# Reading a nanobody interface on a pentapeptide repeat protein

The starting design is a nanobody modelled against a pentapeptide repeat-containing protein from Actinomadura, whose sequence here may be just one domain. Nothing was measured: every structure and outcome comes from prediction.

Target: MSGPDLKGVNLLEANLRRTVLLDSALTGAHLTGADLEHANLANAVLHHANLKGVKLWGASLRGADLRGVIGMSEQQIRAVARVDERTRF

Starting nanobody: QVQLVESGGGLVQAGGSLRLSCAASGILSSDSINGWYRQAPGKERELVAGIGSSDGYAYYADSVKGRFTISRDNAKNTVYLQMNSLKPEDTAVYYCAAIEDSDDPTDYWGQGTQVTVSS

This is the structural model for those sequences.
Amino acid sequence: MSGPDLKGVNLLEANLRRTVLLDSALTGAHLTGADLEHANLANAVLHHANLKGVKLWGASLRGADLRGVIGMSEQQIRAVARVDERTRF
Amino acid sequence: QVQLVESGGGLVQAGGSLRLSCAASGILSSDSINGWYRQAPGKERELVAGIGSSDGYAYYADSVKGRFTISRDNAKNTVYLQMNSLKPEDTAVYYCAAIEDSDDPTDYWGQGTQVTVSS
């Protein structure tokens, strides 16, 4: 893992538009209400992160690991964010 | 280069229906993500519906769930928003948007179509 270690971080309602979070560790992160529009979350590990109310339009989740996330369903995420065959739900 | 053109807006009484169309000129893959935003005067633009890549997953904002349906006809390169049971609070300019599935994704936006719902 070569990106930032943000496990359990409190990012409630943070403005993270277009932020580069490639390869980040976000396990258990509190992202409720955060704005991640066009953020690059490729290969990020988001185990059990709270995504309630998150804005994800145009975010990259290619290769990301979303197992255990709460607040947004797989269907909701796939409808607004970019994923690929490596993205895990 | 992709250009998006909305149509189908207009004036409708509360309880009525409208179908918005968003035709793309140029090449949009079936893997693109398409959506509809709206913006009422003095308010921030909000995403009301999204439709994902080839598997057709859909997102709806809570304010429109059960009333609006997004769909895509890839043969016509067109995305639709069927709006039923319209309320005055649905009054807004509606914009279609698209994101290509590429390494350097560009947002494409239409010029918008006015929807006005009278009480």
């Amino acid at each position: 893992m070569s990106g930032p270690d943000l496990k359990g971080v409190n990012l409630l309602e943070a403005n993270l538009r277009r932020t580069v979070l490639l390869d980040s560790a976000l396990t258990g992160a509190h992202l409720t209400g955060a704005d991640l529009e066009h953020a690059n979350l490729a290969n990020a590990v988001l185990h059990h992160a709270n995504l309630k109310g998150v804005k994800l339009w145009g975010a990259s989740l290619r290769g990301a690991d979303l197992r255990g996330v709460i607040g947004m369903s797989e269907q909701q995420i796939r409808a607004v964010a970019r994923v690929d065959e490596r993205t895990r739900f | 280069q992709v250009q998006l053109v909305e149509s189908g807006g207009g004036l409708v009484q509360a309880g009525g229906s409208l179908r918005l169309s968003c035709a793309a000129s140029g090449i949009l893959s079936s893997d693109s993500i398409n959506g509809w935003y709206r913006q009422a005067p003095g308010k921030e633009r909000e995403l009301v519906a999204g439709i994902g890549s080839s598997d057709g997953y859909a997102y709806y904002a809570d304010s429109v769930k059960g009333r609006f349906t997004i769909s895509r006809d890839n043969a016509k390169n067109t995305v639709y928003l069927q709006m039923n049971s319209l309320k005055p609070e649905d009054t807004a300019v509606y914009y279609c948007a698209a994101i290509e599935d590429s390494d350097d994704p560009t947002d494409y936006w239409g010029q918008g179509t006015q929807v006005t719902v009278s009480s």

Numbering runs sequentially along each chain, without an antibody scheme. The binder's I33, Y37, L47, A97 and I99 gather around the target's loop residue W57, with I33 also reaching V80, A81 and R82. In CDR2, binder Y57 and Y59 lie against the target's helical Q75, Q76, R78 and V80. In CDR3, D101 and D103 form salt bridges with target R62, and D107 hydrogen-bonds to target H38.

Each round mutates the incumbent, the best design so far.

## Round 1: position 107

What does D to M at position 107 do? The modelled interaction gets much weaker. In CDR3, D107 hydrogen-bonds to target H38, a role methionine is poorly equipped for. The variant cannot be placed reliably, so the lost bond is only a likely cause.

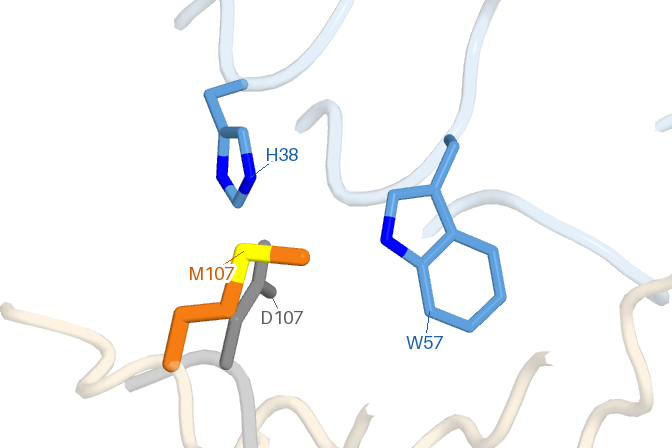
D to M at position 107 beside target H38 and W57, with the old side chain gray, the new one orange and target residues blue. The close-ups each come from a single predicted structure, whose polar contacts are dashed; the text goes by what most predictions agree on, which may be fewer bonds.

## Round 2: position 102

How does S to N at position 102 fare? It is predicted to be tolerated, without gain. Either CDR3 residue makes backbone hydrogen bonds with target R62 and R82, which may explain why the side chain matters little. S102 stays.

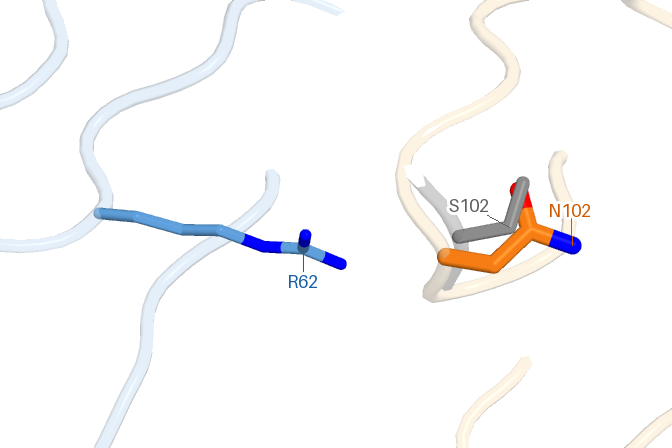
S to N at position 102, with target R62.

## Round 3: position 35

What follows from G to L at position 35? The mutation is predicted to be severely damaging. This CDR1 glycine only grazes target W57, and with leucine no dependable complex emerges. There may be no room for a side chain.

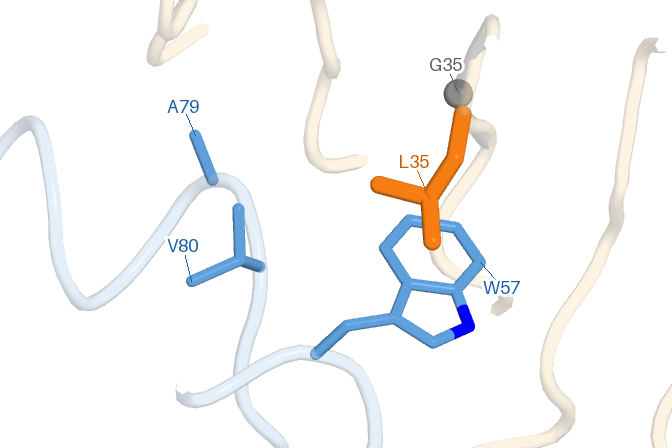
G to L at position 35, laid onto the incumbent's pose, with target W57, A79 and V80.

## Round 4: position 34

What about N to R at position 34? The variant is predicted to bind more tightly and becomes the incumbent. Both CDR1 residues merely brush target W57, so the contacts do not explain the gain.

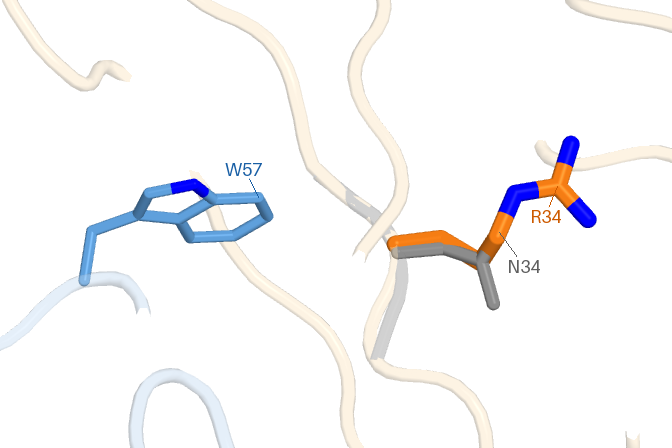
N to R at position 34, with target W57.

## Round 5: positions 34, 50 and 102

What happens with R to V at position 34, G to M at position 50 and S to D at position 102 together? They come out far behind in the prediction. In the incumbent, R34 skims target W57, CDR2's G50 skims A79, and S102 has a backbone hydrogen bond with R82. The variant has no trustworthy placement. Methionine might crowd the helix, but no single mutation can be blamed.

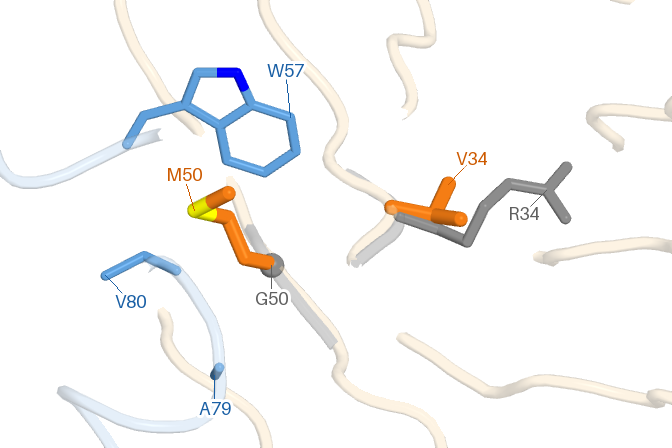
G to M at position 50 and R to V at position 34, laid onto the incumbent's pose, with target W57, A79 and V80.

## Round 6: position 99

Where does I to Q at position 99 lead? The modelled interaction gets weaker. Glutamine keeps this CDR3 position against target W57 and adds a hydrogen bond to the V80 backbone. Binder R34 gains contact with W57 and bonds to the backbone of R78 and A79, but binder I33 loses W57, V80 and A81. That lost nonpolar contact may outweigh the additions.

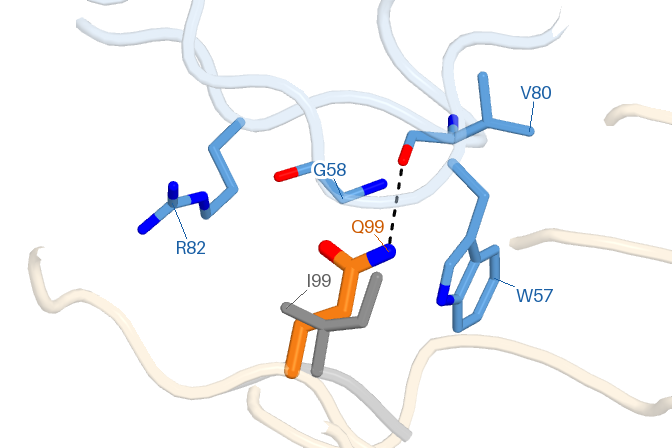
I to Q at position 99, with target W57, G58, V80 and R82.

## Round 7: position 57

What is the effect of Y to D at position 57 of the binder? It is predicted to be advantageous, and joins R34 in the incumbent. The CDR2 tyrosine rests against target Q75 and R78; aspartate keeps only R78, while binder I99 gains contact with R82. A negative charge plausibly suits the positive R78, although no salt bridge appears in this model.

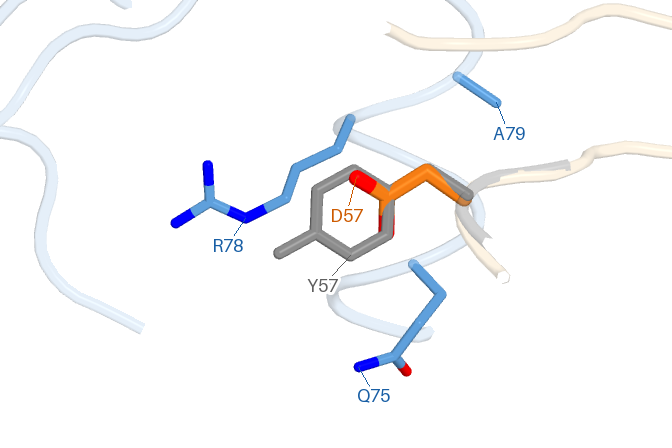
Y to D at binder position 57, with target Q75, R78 and A79.

## Round 8: position 102

How does S to T at position 102 compare? It comes out level in the prediction, so serine stays. Threonine keeps the backbone hydrogen bond with target R82 and adds one with R62. As with asparagine, a small polar replacement seems to matter little.

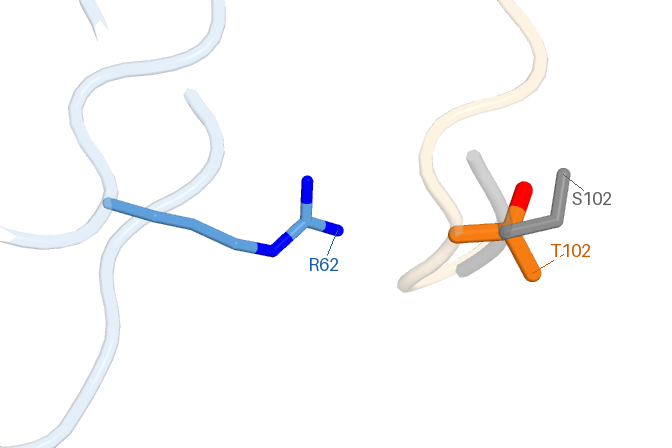
S to T at position 102, with target R62.

## Round 9: position 107

What comes of D to L at position 107? The variant is predicted to bind far more weakly. The incumbent's D107 nestles against target H38 and hydrogen-bonds to both H38 and W57. Leucine scarcely reaches either, and binder I99 loses target G58. Together with methionine, this suggests the site needs a hydrogen-bond acceptor.

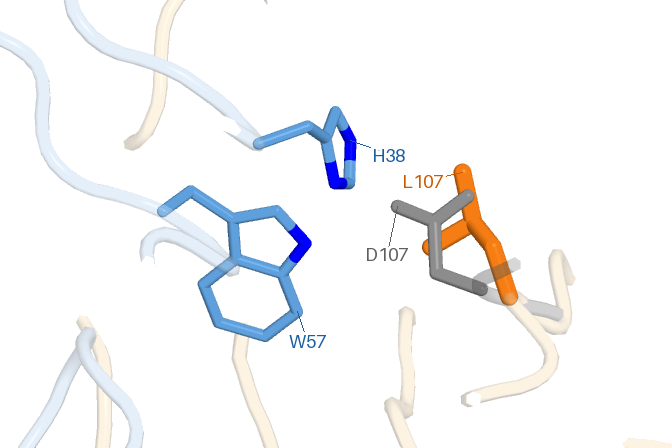
D to L at position 107, with target H38 and W57.

## Round 10: position 51

What does I to L at position 51 bring? The modelled interaction gets much weaker. This CDR2 isoleucine hardly meets target A79, and leucine only grazes R78 and A79, yet the binder shifts. Its I33 loses target W57, V80 and A81, while R34 gains W57 and bonds to the backbone of R78 and A81. Isoleucine's branching may support the binder's own shape, influencing the interface indirectly.

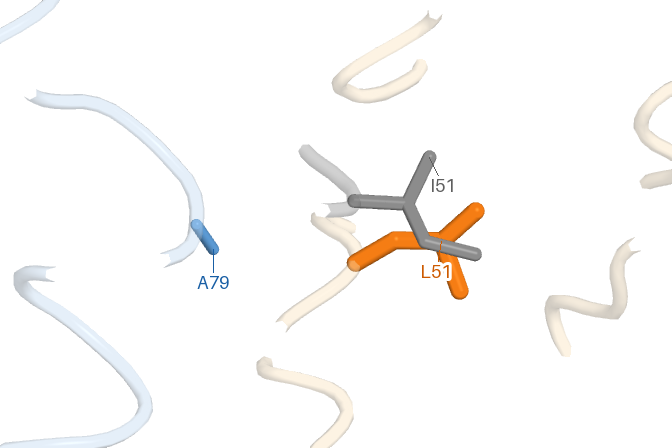
I to L at position 51, with target A79.

## Round 11: position 59

How does Y to R at position 59 turn out? It comes out behind in the prediction. Arginine keeps this CDR2 position's contacts with target Q76 and V80 and adds M72. Valine and methionine offer no partner for a charge, which may account for the setback.

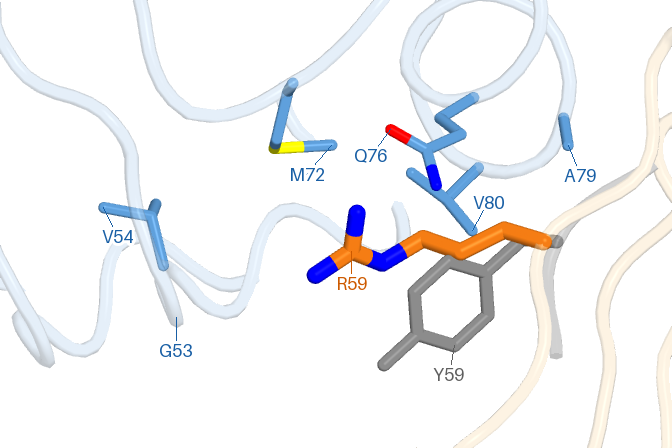
Y to R at position 59, with target M72, Q76, A79 and V80 among the residues drawn.

## Round 12: position 59

And Y to L at position 59? This is predicted to be tolerated, with no advantage, so tyrosine remains. Leucine covers the same target residues, Q76 and V80. The patch apparently favors an uncharged, hydrophobic side chain without requiring a ring.

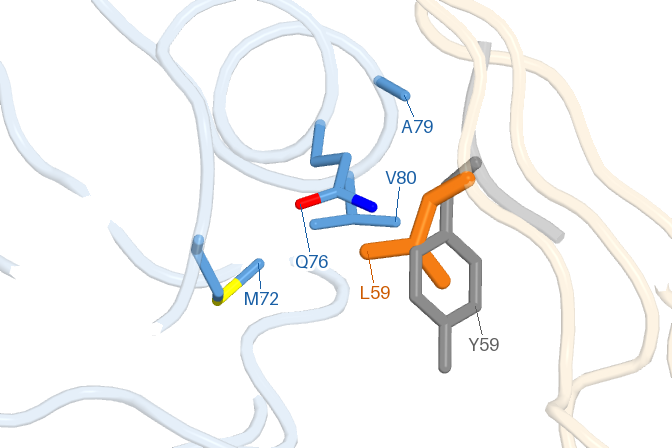
Y to L at position 59, with target M72, Q76, A79 and V80.

## Round 13: position 52

What changes with G to Q at position 52? The modelled interaction stays about as strong, and the incumbent stands. Where this CDR2 glycine just brushes target R78 and A79, glutamine lies along R78 and hydrogen-bonds to its backbone. Binder D55 and D57 form salt bridges with R78, and D57 moves its close packing from R78 to Q75. The contacts do not explain why no gain follows.

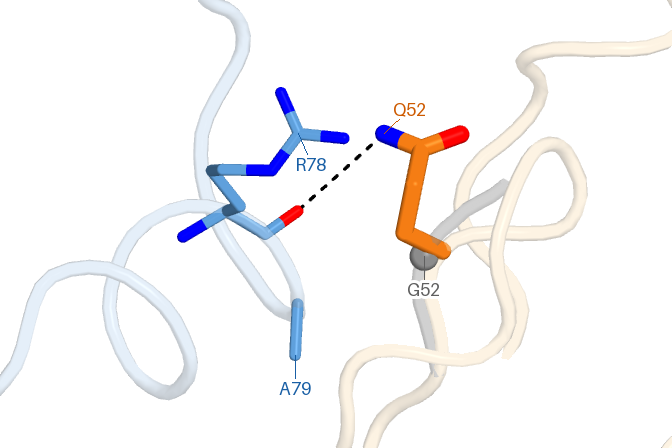
G to Q at position 52, with target R78 and A79.

## Round 14: position 35

What results from G to E at position 35? The variant comes out far behind in the prediction. Glycine's faint contact with target W57 gives way to a complex too uncertain to interpret. Since charged glutamate and nonpolar leucine fare alike, size is the likely problem.

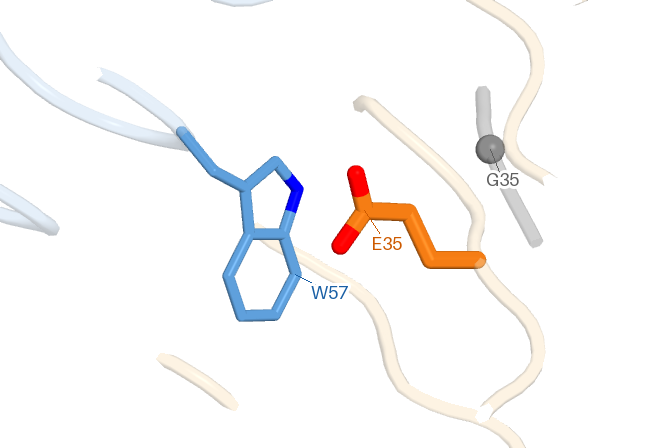
G to E at position 35, with target W57.

## Round 15: positions 52, 99 and 102

What happens with G to R at position 52, I to Q at position 99 and S to D at position 102 together? The variant is predicted to bind more tightly, and all three mutations enter the incumbent.

Unlike glycine, R52 lies along target R78 and hydrogen-bonds to the backbone of R78 and A81. This brings like charges close, perhaps offset by binder D55's new salt bridge with R78. Q99 keeps target W57, gives up G58 and R82, and bonds to the V80 backbone. D102 loses serine's backbone bond with R82 and only skims R62 and R82. Elsewhere, binder L47 gains target V80, and D57 shifts its packing from R78 to Q75.

No mutation can be credited alone. Q99 was a setback by itself in round 6, where I33 lost contacts that it keeps here, so context may matter.

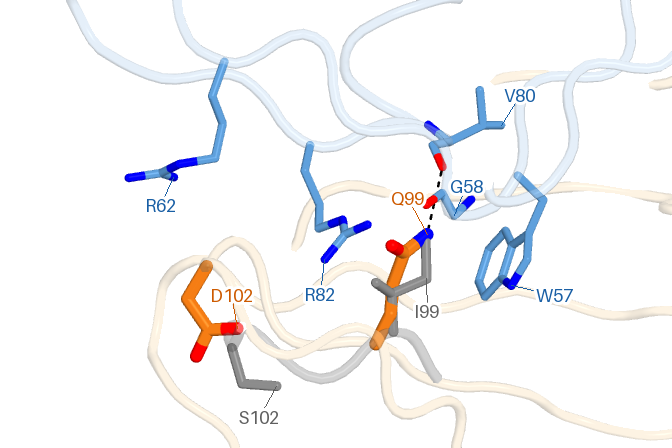
I to Q at position 99 and S to D at position 102, with target W57, G58, R62, V80 and R82.

## Round 16: position 98

What does A to M at position 98 do? It comes out even in the prediction, so alanine stays. Both CDR3 residues have only marginal contact with target W57, and binder D104 loses a backbone hydrogen bond with R82. The extra bulk seems to find nothing useful to touch.

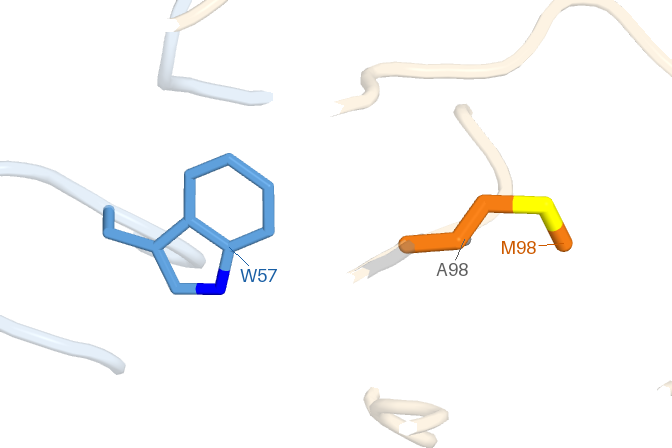
A to M at position 98, with target W57.

## What this target wants

The best design comes from round 15 and carries R34, R52, D57, Q99 and D102. It is predicted to bind far more tightly than the start, with a confidently modelled interface.

Final nanobody: QVQLVESGGGLVQAGGSLRLSCAASGILSSDSIRGWYRQAPGKERELVAGIRSSDGDAYYADSVKGRFTISRDNAKNTVYLQMNSLKPEDTAVYYCAAQEDDDDPTDYWGQGTQVTVSS

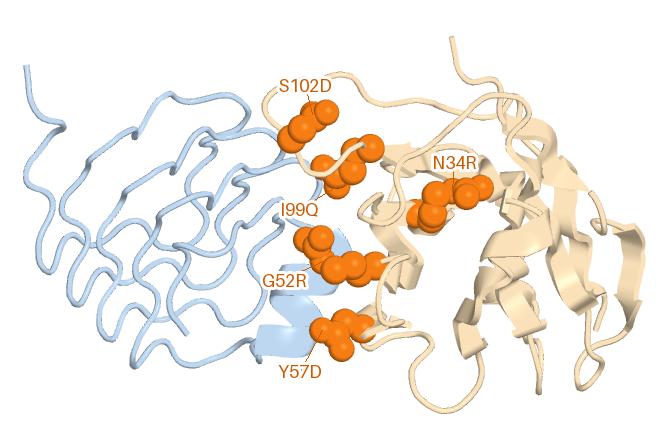
The final complex, with the target pale blue, the binder pale orange and side chains that differ from the start as orange spheres.

The predictions favor a largely hydrophobic cradle for target W57, built from binder I33, Y37, L47 and A97, with Q99 alongside. They also favor tyrosine or leucine at position 59, against target Q76 and V80.

Around this core, the favored design uses acidic side chains: binder D107 bonds to target H38 and W57, D101 and D103 pair with R62, and D55 and D57 pair with R78. Of these, only positions 57 and 107 were varied. Arginine is favored at position 34 for unclear reasons, while R52, Q99 and D102 are supported only as a set.

The predictions argue against bulk at position 35, hydrophobic replacements at 107, leucine at 51, arginine at 59 and changes that pull I33 off the target. Positions 98 and 102 appear forgiving of the single mutations tried.